# Nanobody replacements against an OmpR family regulator

The target was a DNA-binding response regulator of the OmpR family from Paracoccaceae, possibly a single domain of the full protein. Its site was largely helical, with a hydrophobic patch beside acidic and polar side chains.

Target sequence: MWGSRSISPRSRRGSGLMCAGATAAGATEVGLGALRVDLAGRRVYGPGGEVRLTAREWAVLALLVAARGRVQSRAMLEDALYSFDEEIAGNAVEVYVSRLRGKLGADVIETRRGLGYLVR

Starting nanobody: QVQLVESGGGLVQPGGSLRLSCAASRSISSFVEYGWYRQAPGKERESVASHIYDVIINYADSVKGRFTISRDNAKNTVYLQMNSLKPEDTAVYYCTTRLPGRRSGSWGQGTQVTVSS

Backbone model:
């Protein structure tokens, strides 16, 4: 459960940045292909509306989006996941990246072999 | 080792406010995570608020809209502003931090918050 102001998702219109709800679109929304990521509201919208993410899925996505264009190492992403559990599986980052690809699209997150992950 | 010292706890009436402080022995800008947990008598310790890489902010549902986590890097201090306090907020509050590559963090000794008439 996220700890800042709760924002109910609302419909979004067409192409471009759209924010329905408590905040206007703008500097807090990031476009990723057909997706719109609302960092302040901790929401993700695809072509069919809001895509619900778990807290751990959101954590991985948010870190990649905040560093957009720069590779984030597996170790950095793993560090963020330790905040949710004292014990995590050795492949937890790979699991959450796979889940995000399933929910958001196969091409949203790029693997840079030997280096980590990024979003464009 | 990071040493953490909490302060600002005390007795307050329902509806009141308190600001907890957590002074760290090293720069808080180097932390992966900083946050607050609490433990009420007879209950398990629970996360209240946390900040991860200054990107991810989490609050417990029971405190959303009432509590705000923040920091002051120049003073190496993390804060918890607690407004509209309720008797169920009564607990020992602990500051936590975690360094890169660590599975667990450092904890302070805790500060008592009591909300009672």
């Amino acid at each position: 459960m996220w700890g800042s102001r709760s924002i109910s998702p609302r419909s979004r219109r067409g192409s471009g940045l759209m924010c329905a709800g408590a905040t206007a679109a703008g500097a807090t929304e990031v476009g990723l292909g057909a997706l719109r990521v609302d960092l302040a509201g901790r929401r993700v919208y695809g072509p069919g509306g809001e895509v619900r993410l778990t807290a751990r899925e959101w954590a991985v996505l948010a870190l990649l989006v905040a560093a957009r264009g720069r590779v984030q190492s597996r170790a950095m992403l793993e560090d963020a996941l330790y905040s949710f559990d004292e014990e995590i599986a050795g492949n937890a980052v790979e699991v959450y990246v796979s889940r995000l690809r399933g929910k958001l699209g196969a091409d949203v997150i790029e693997t840079r072999r030997g280096l980590g992950y990024l979003v464009r | 080792q990071v040493q953490l010292v909490e302060s600002g706890g005390g007795l307050v009436q329902p509806g009141g406010s308190l600001r907890l402080s957590c002074a760290a022995s090293r720069s808080i800008s180097s932390f992966v995570e900083y946050g607050w947990y609490r433990q009420a008598p007879g209950k398990e310790r629970e996360s209240v608020a946390s900040h991860i890489y200054d990107v991810i902010i989490n609050y417990a549902d029971s405190v959303k809209g009432r509590f705000t986590i923040s920091r002051d890097n120049a003073k190496n201090t993390v804060y918890l502003q607690m407004n509209s306090l309720k008797p169920e907020d009564t607990a020992v509050y602990y500051c936590t931090t975690r360094l890169p590559g660590r599975r667990s963090g450092s904890w302070g000794q805790g500060t008592q918050v009591t909300v009672s008439s």

Numbering runs sequentially along each chain, without an antibody scheme. All structures and binding changes described here came from computation, and none was measured at the bench.

In the starting model, the nanobody's CDR2 residues Ile52, Tyr53, Val55 and Ile56 covered the target's Ala59, Ala62, Leu63, Ala66, Met76 and Ala80. CDR1 and CDR3 met the target's Asp79, Tyr82 and Ser83. Each design was made from the baseline, the best design up to that point, and compared with it.

## CDR3 and the edge of CDR2

R102Y was predicted to be tolerated, and the baseline stayed as it was. The nanobody's Arg102 had only grazed the target's Asp79 and Tyr82, and tyrosine grazed Tyr82 alone. The pose shifted and the nanobody's Arg103 gained a hydrogen bond to the backbone of target Glu86, without net benefit.

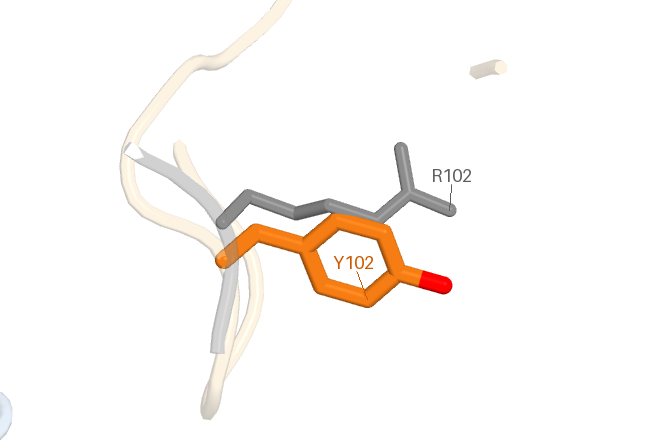
R102Y, with the old binder laid onto the new pose, the old side chain gray and the new one orange; target residues, blue in the close-ups, are too distant to appear here. Dashes in these pictures mark polar contacts in a single prediction; the discussion ignores those that don't recur across predictions.

R102K, too, was predicted to be tolerated and was not kept. Lysine brushed the same target residues as arginine, while a shift in pose gave the nanobody's Ile57 a backbone hydrogen bond to target Arg42. Position 102 seemed to contribute little through its side chain.

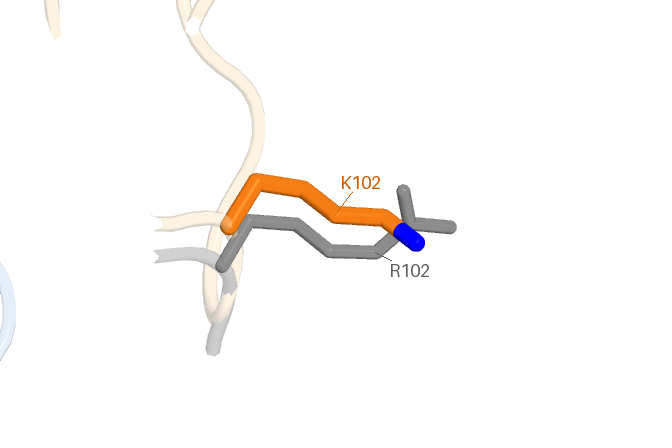
R102K, with no target residue close enough to draw.

The prediction for G101L was damaging. The nanobody's Gly101 had made a backbone hydrogen bond to target Asp79, and with leucine the complex could not be placed reliably. A branched hydrocarbon may have been a poor partner for this acidic stretch of helix.

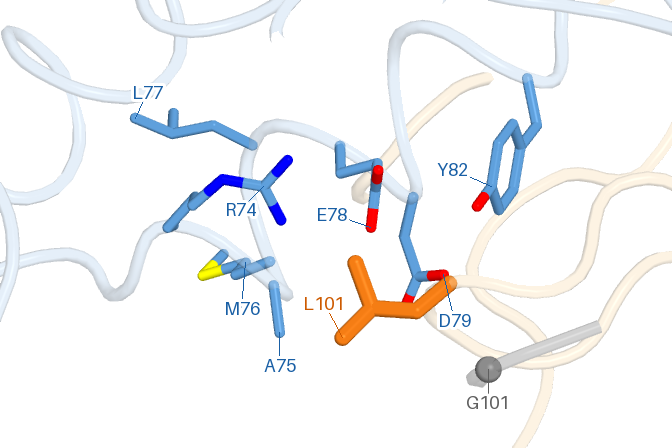
G101L laid onto the earlier pose, near target Ala75, Glu78, Asp79 and Tyr82.

I52R was predicted to be severely damaging. The nanobody's Ile52 had packed against target Ala80 and Ser83, and arginine gave no dependable model. A long, charged side chain probably could not fit where a compact hydrophobic one had sat.

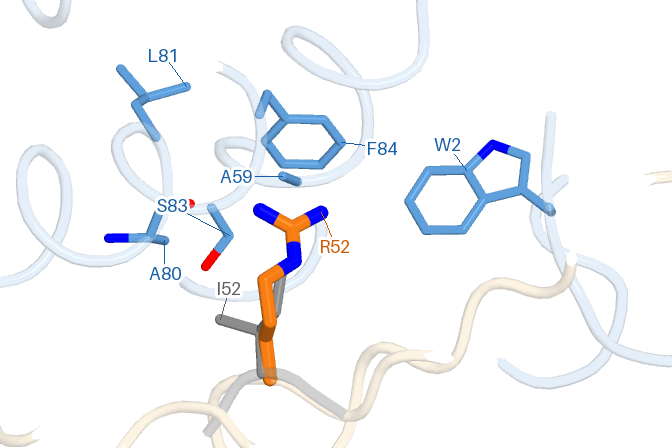
I52R laid onto the earlier pose, near target Ala80, Ser83 and Phe84.

For R103V, the predicted effect was damaging. The nanobody's Arg103 had rested against target Tyr82, and the valine design had no well-defined pose. Arginine can lie along an aromatic ring, which valine may have been too short to reach.

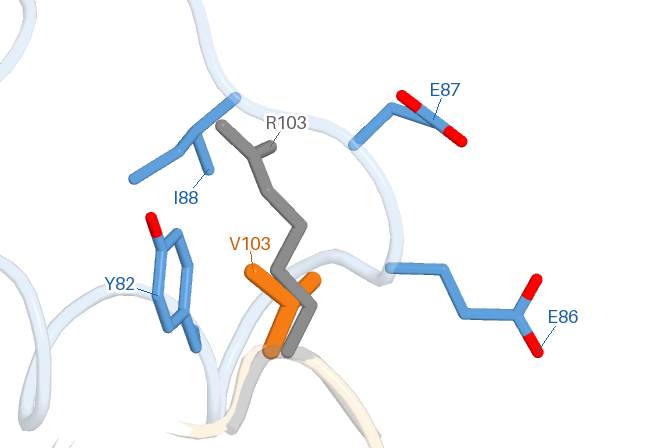
R103V laid onto the earlier pose, near target Tyr82, Glu86 and Glu87.

V55A/Y59F was predicted to be damaging, with an uncertain pose. The nanobody's Val55 had packed against target Ala62, Leu63 and Ala66, whereas its Tyr59 had no steady contact. Lost hydrophobic packing at 55 was a plausible cause, but the replacements were not separated.

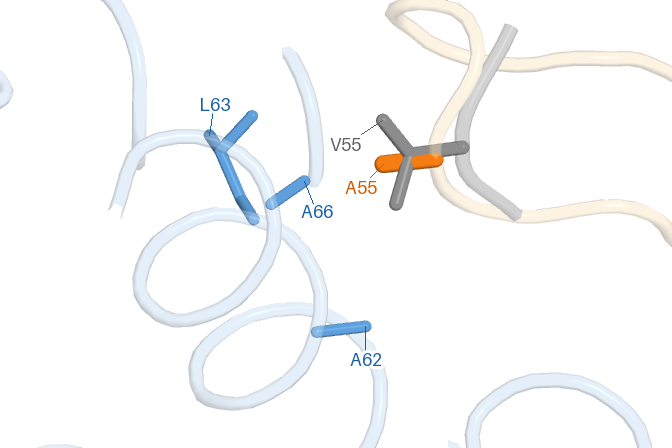
V55A beside target Ala62, Leu63 and Ala66.

G101R was predicted to be advantageous and became the baseline. In a shifted pose, the nanobody's Arg101 kept the backbone hydrogen bond to target Asp79 and packed against that residue. It also formed salt bridges with target Glu78 and Asp79 and a hydrogen bond to the backbone of Ala75. Set beside the leucine result, this suggested that the position had room for a side chain able to pair with the acids.

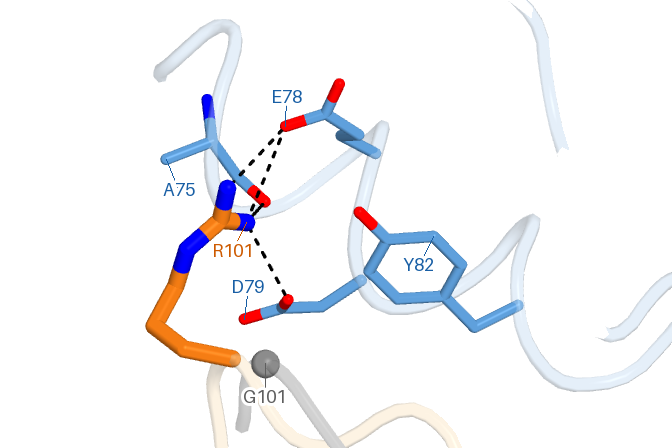
G101R, with the old binder laid onto the new pose, beside target Ala75, Glu78, Asp79 and Tyr82.

## CDR2 and the neighboring loops

I57P was predicted to be strongly advantageous, and it joined G101R in the baseline. The nanobody's Ile57 had scarcely reached target Arg42, which lies on a strand; with proline, the pose shifted and the backbone hydrogen-bonded to it. Proline has no amide hydrogen, so its carbonyl was presumably the acceptor. That bond had also appeared with R102K without benefit, so the gain may have owed more to proline stiffening CDR2 in a suitable shape.

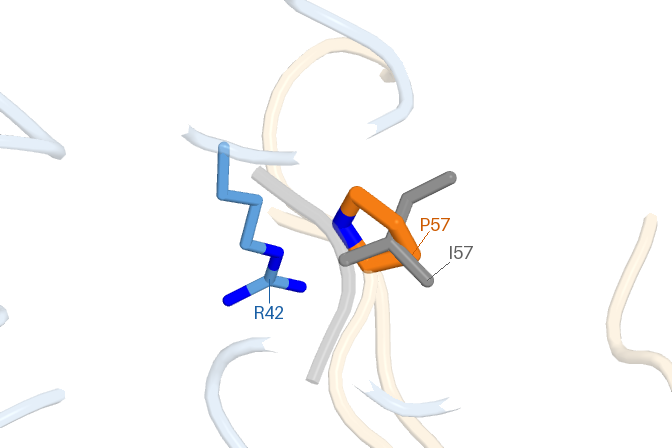
I57P beside target Arg42.

Next door, N58D was predicted to be highly damaging. The nanobody's Asn58 had only lightly touched target Arg42, and aspartate left the pose unresolved. An acid near an arginine might have looked attractive, and the contacts did not explain the loss.

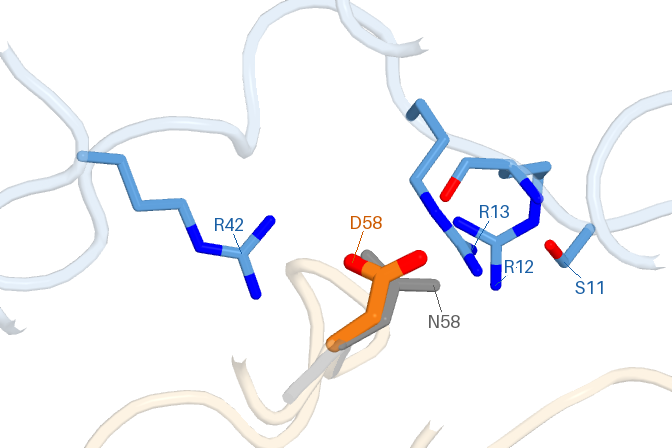
N58D laid onto the earlier pose, near target Arg12, Arg13 and Arg42.

R101K/R102I was predicted to be severely damaging. The nanobody's Arg101 had engaged target Ala75, Glu78 and Asp79, while Arg102 merely brushed Tyr82; no reliable pose remained. Lysine kept the charge but lacked the guanidinium group that can bond to several partners at once. That may have mattered, though isoleucine at 102 could also have been responsible.

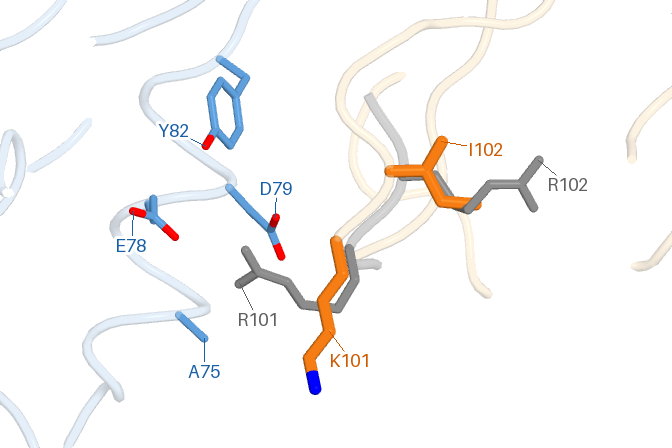
R101K/R102I beside target Ala75, Glu78, Asp79 and Tyr82.

The predicted effect of I52L/P57H was very damaging. In the baseline, the nanobody's Ile52 packed against target Ala80, Ser83 and Phe84, and Pro57 bonded to Arg42. The new design could not be docked with confidence. It changed the branching at 52 and released the proline's backbone constraint, and either could have been costly.

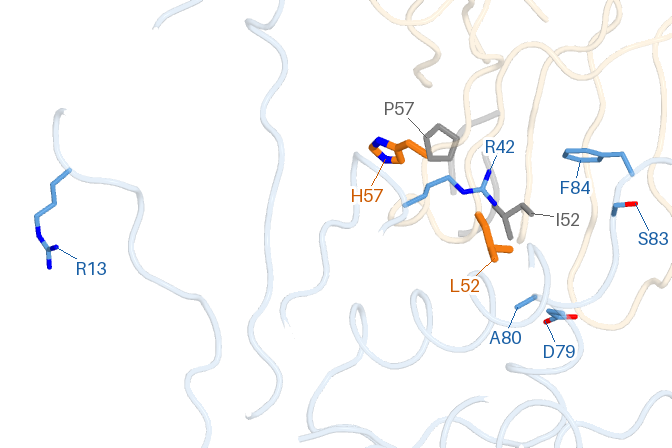
I52L/P57H near target Arg42, Ala80, Ser83 and Phe84.

I56L/R103N was also predicted to be heavily damaging, with no settled pose. The nanobody's Ile56 had packed against target Ala59 and Leu63, and Arg103 by then both packed against and hydrogen-bonded to Tyr82. Shortening residue 103 echoed R103V, but the contribution of leucine at 56 remained unknown.

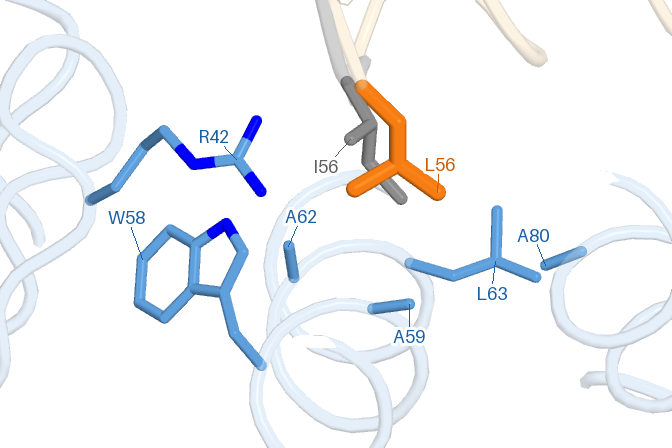
I56L near target Ala59, Ala62 and Leu63.

## The hydrophobic patch and its rim

V32F/Y53V was predicted to be severely damaging. The nanobody's Val32 had lain against target Asp79, and Tyr53 had spanned Leu63, Met76 and Ala80. The model gave no trustworthy arrangement afterward. Crowding at 32, loss of the broad ring at 53, or both could have accounted for this.

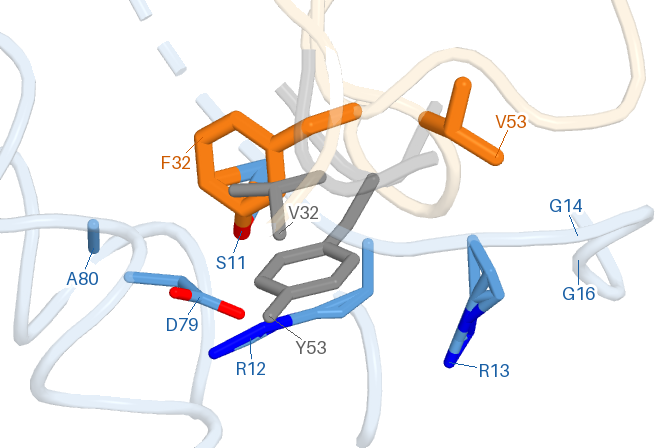
V32F/Y53V near target Arg13, Asp79 and Ala80.

V55Q, made alone, was predicted to be strongly damaging and left the placement uncertain. The nanobody's valine had faced target Ala62, Leu63 and Ala66, whose side chains offer no hydrogen-bonding partner to an amide. Together with the earlier alanine design, this suggested a need for a hydrophobic residue of about valine's size.

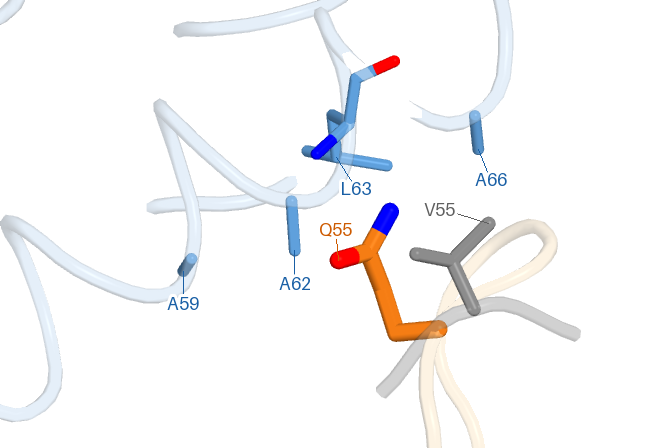
V55Q laid onto the earlier pose, beside target Ala59, Ala62, Leu63 and Ala66.

With I52W, the prediction was again severely damaging. No convincing pose replaced the one in which the nanobody's isoleucine packed against target Ala80, Ser83 and Phe84. The indole was probably too bulky for that space.

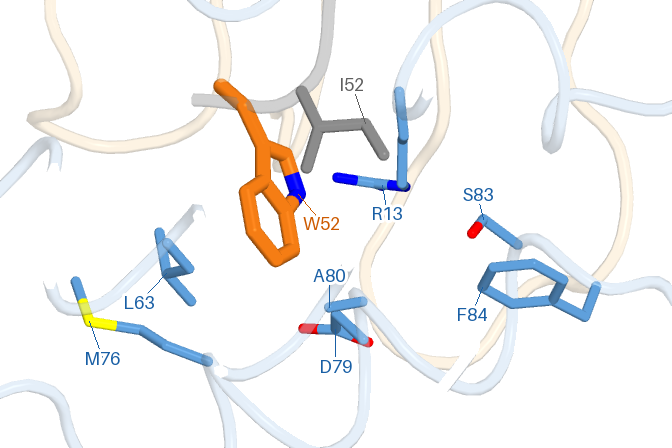
I52W near target Leu63, Met76, Ala80, Ser83 and Phe84.

The smaller ring of I52F was predicted to be very damaging as well, and the same packing gave way to an ill-defined complex. Hydrophobicity alone was apparently insufficient. Every replacement at nanobody position 52 was consistent with a need for isoleucine's compact, beta-branched shape.

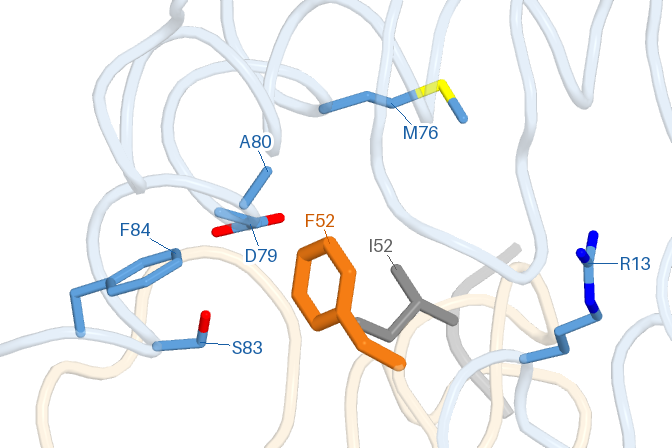
I52F near target Met76, Ala80, Ser83 and Phe84.

## CDR3 and CDR1

R101Y/R102H was predicted to be strongly damaging. In a shifted pose, the nanobody's Tyr101 retained packing against target Ala75 and Asp79 and the backbone hydrogen bond to Asp79, but lost the salt bridges and the bond to Ala75. Its His102 only skimmed target Asp79 and Tyr82. Elsewhere in the nanobody, Tyr53 gained a hydrogen bond and Arg98 a salt bridge to target Asp79, while Val32 lost its packing there. These gains apparently did not compensate for losing Arg101, although the histidine's effect was not isolated.

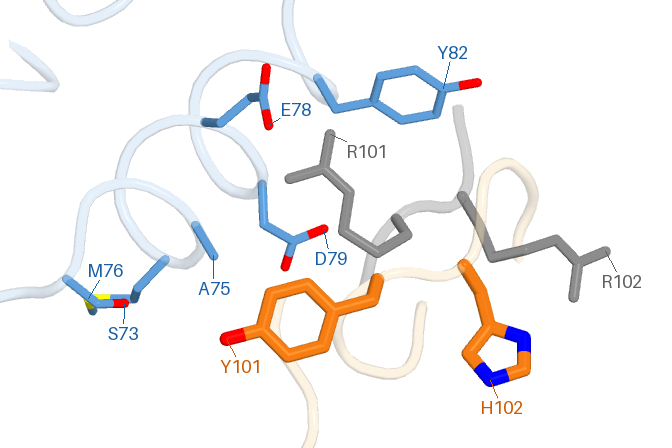
R101Y/R102H beside target Ala75, Glu78, Asp79 and Tyr82.

F31V/S104K was predicted to be advantageous and became the baseline. Neither nanobody position made steady contact with the target before or after. The pose shifted, but the contacts did not explain the gain, and neither replacement could be credited alone.

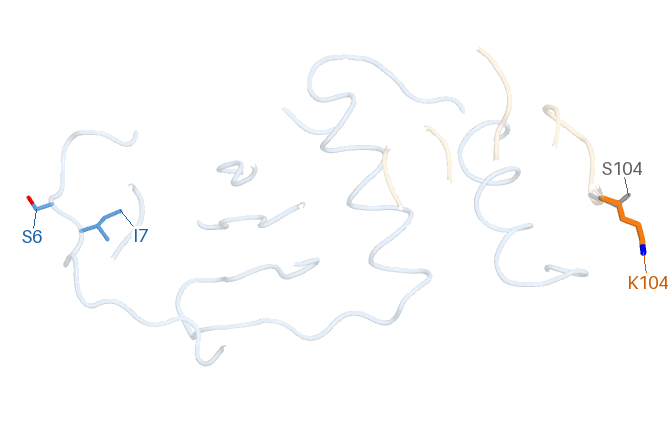
S104K, with target Ser6 and Ile7.

## The complex and what the target favored

The best design overall carried F31V/I57P/G101R/S104K. It was predicted to be much better than the starting nanobody, with a confidently modelled interface.

Final nanobody: QVQLVESGGGLVQPGGSLRLSCAASRSISSVVEYGWYRQAPGKERESVASHIYDVIPNYADSVKGRFTISRDNAKNTVYLQMNSLKPEDTAVYYCTTRLPRRRKGSWGQGTQVTVSS

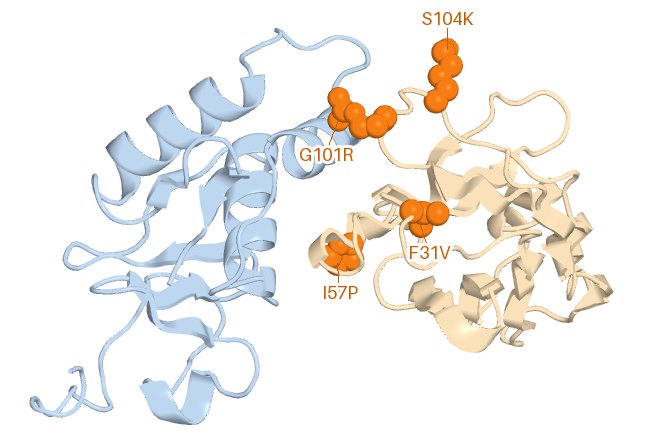
The whole final complex, with the target pale blue, the binder pale orange and side chains that differ from the start as orange spheres.

The predictions favored a closely fitted hydrophobic CDR2: Ile52 against target Ala80, Ser83 and Phe84, and Val55 against target Ala62, Leu63 and Ala66. The nanobody's Tyr53 and Ile56 completed this surface, though they were changed only in pairs. At its edge, the predictions favored Pro57 and a neutral Asn58, both hydrogen-bonded to target Arg42 in the final model.

In CDR3, they favored Arg101 against target Glu78 and Asp79, and the long Arg103 against target Tyr82. The nanobody's Arg98 and Glu33 hydrogen-bonded to target Ser83 but were never varied. Position 102 accepted tyrosine or lysine, and Val31 with Lys104 was favored only as a pair.

The predictions argued against aromatic or charged residues at 52, glutamine at 55, aspartate at 58, trading away Arg101 and shortening Arg103. They also gave reason for caution with seemingly conservative swaps, since designs containing isoleucine-to-leucine or Arg101-to-lysine replacements fared poorly, albeit always alongside another change.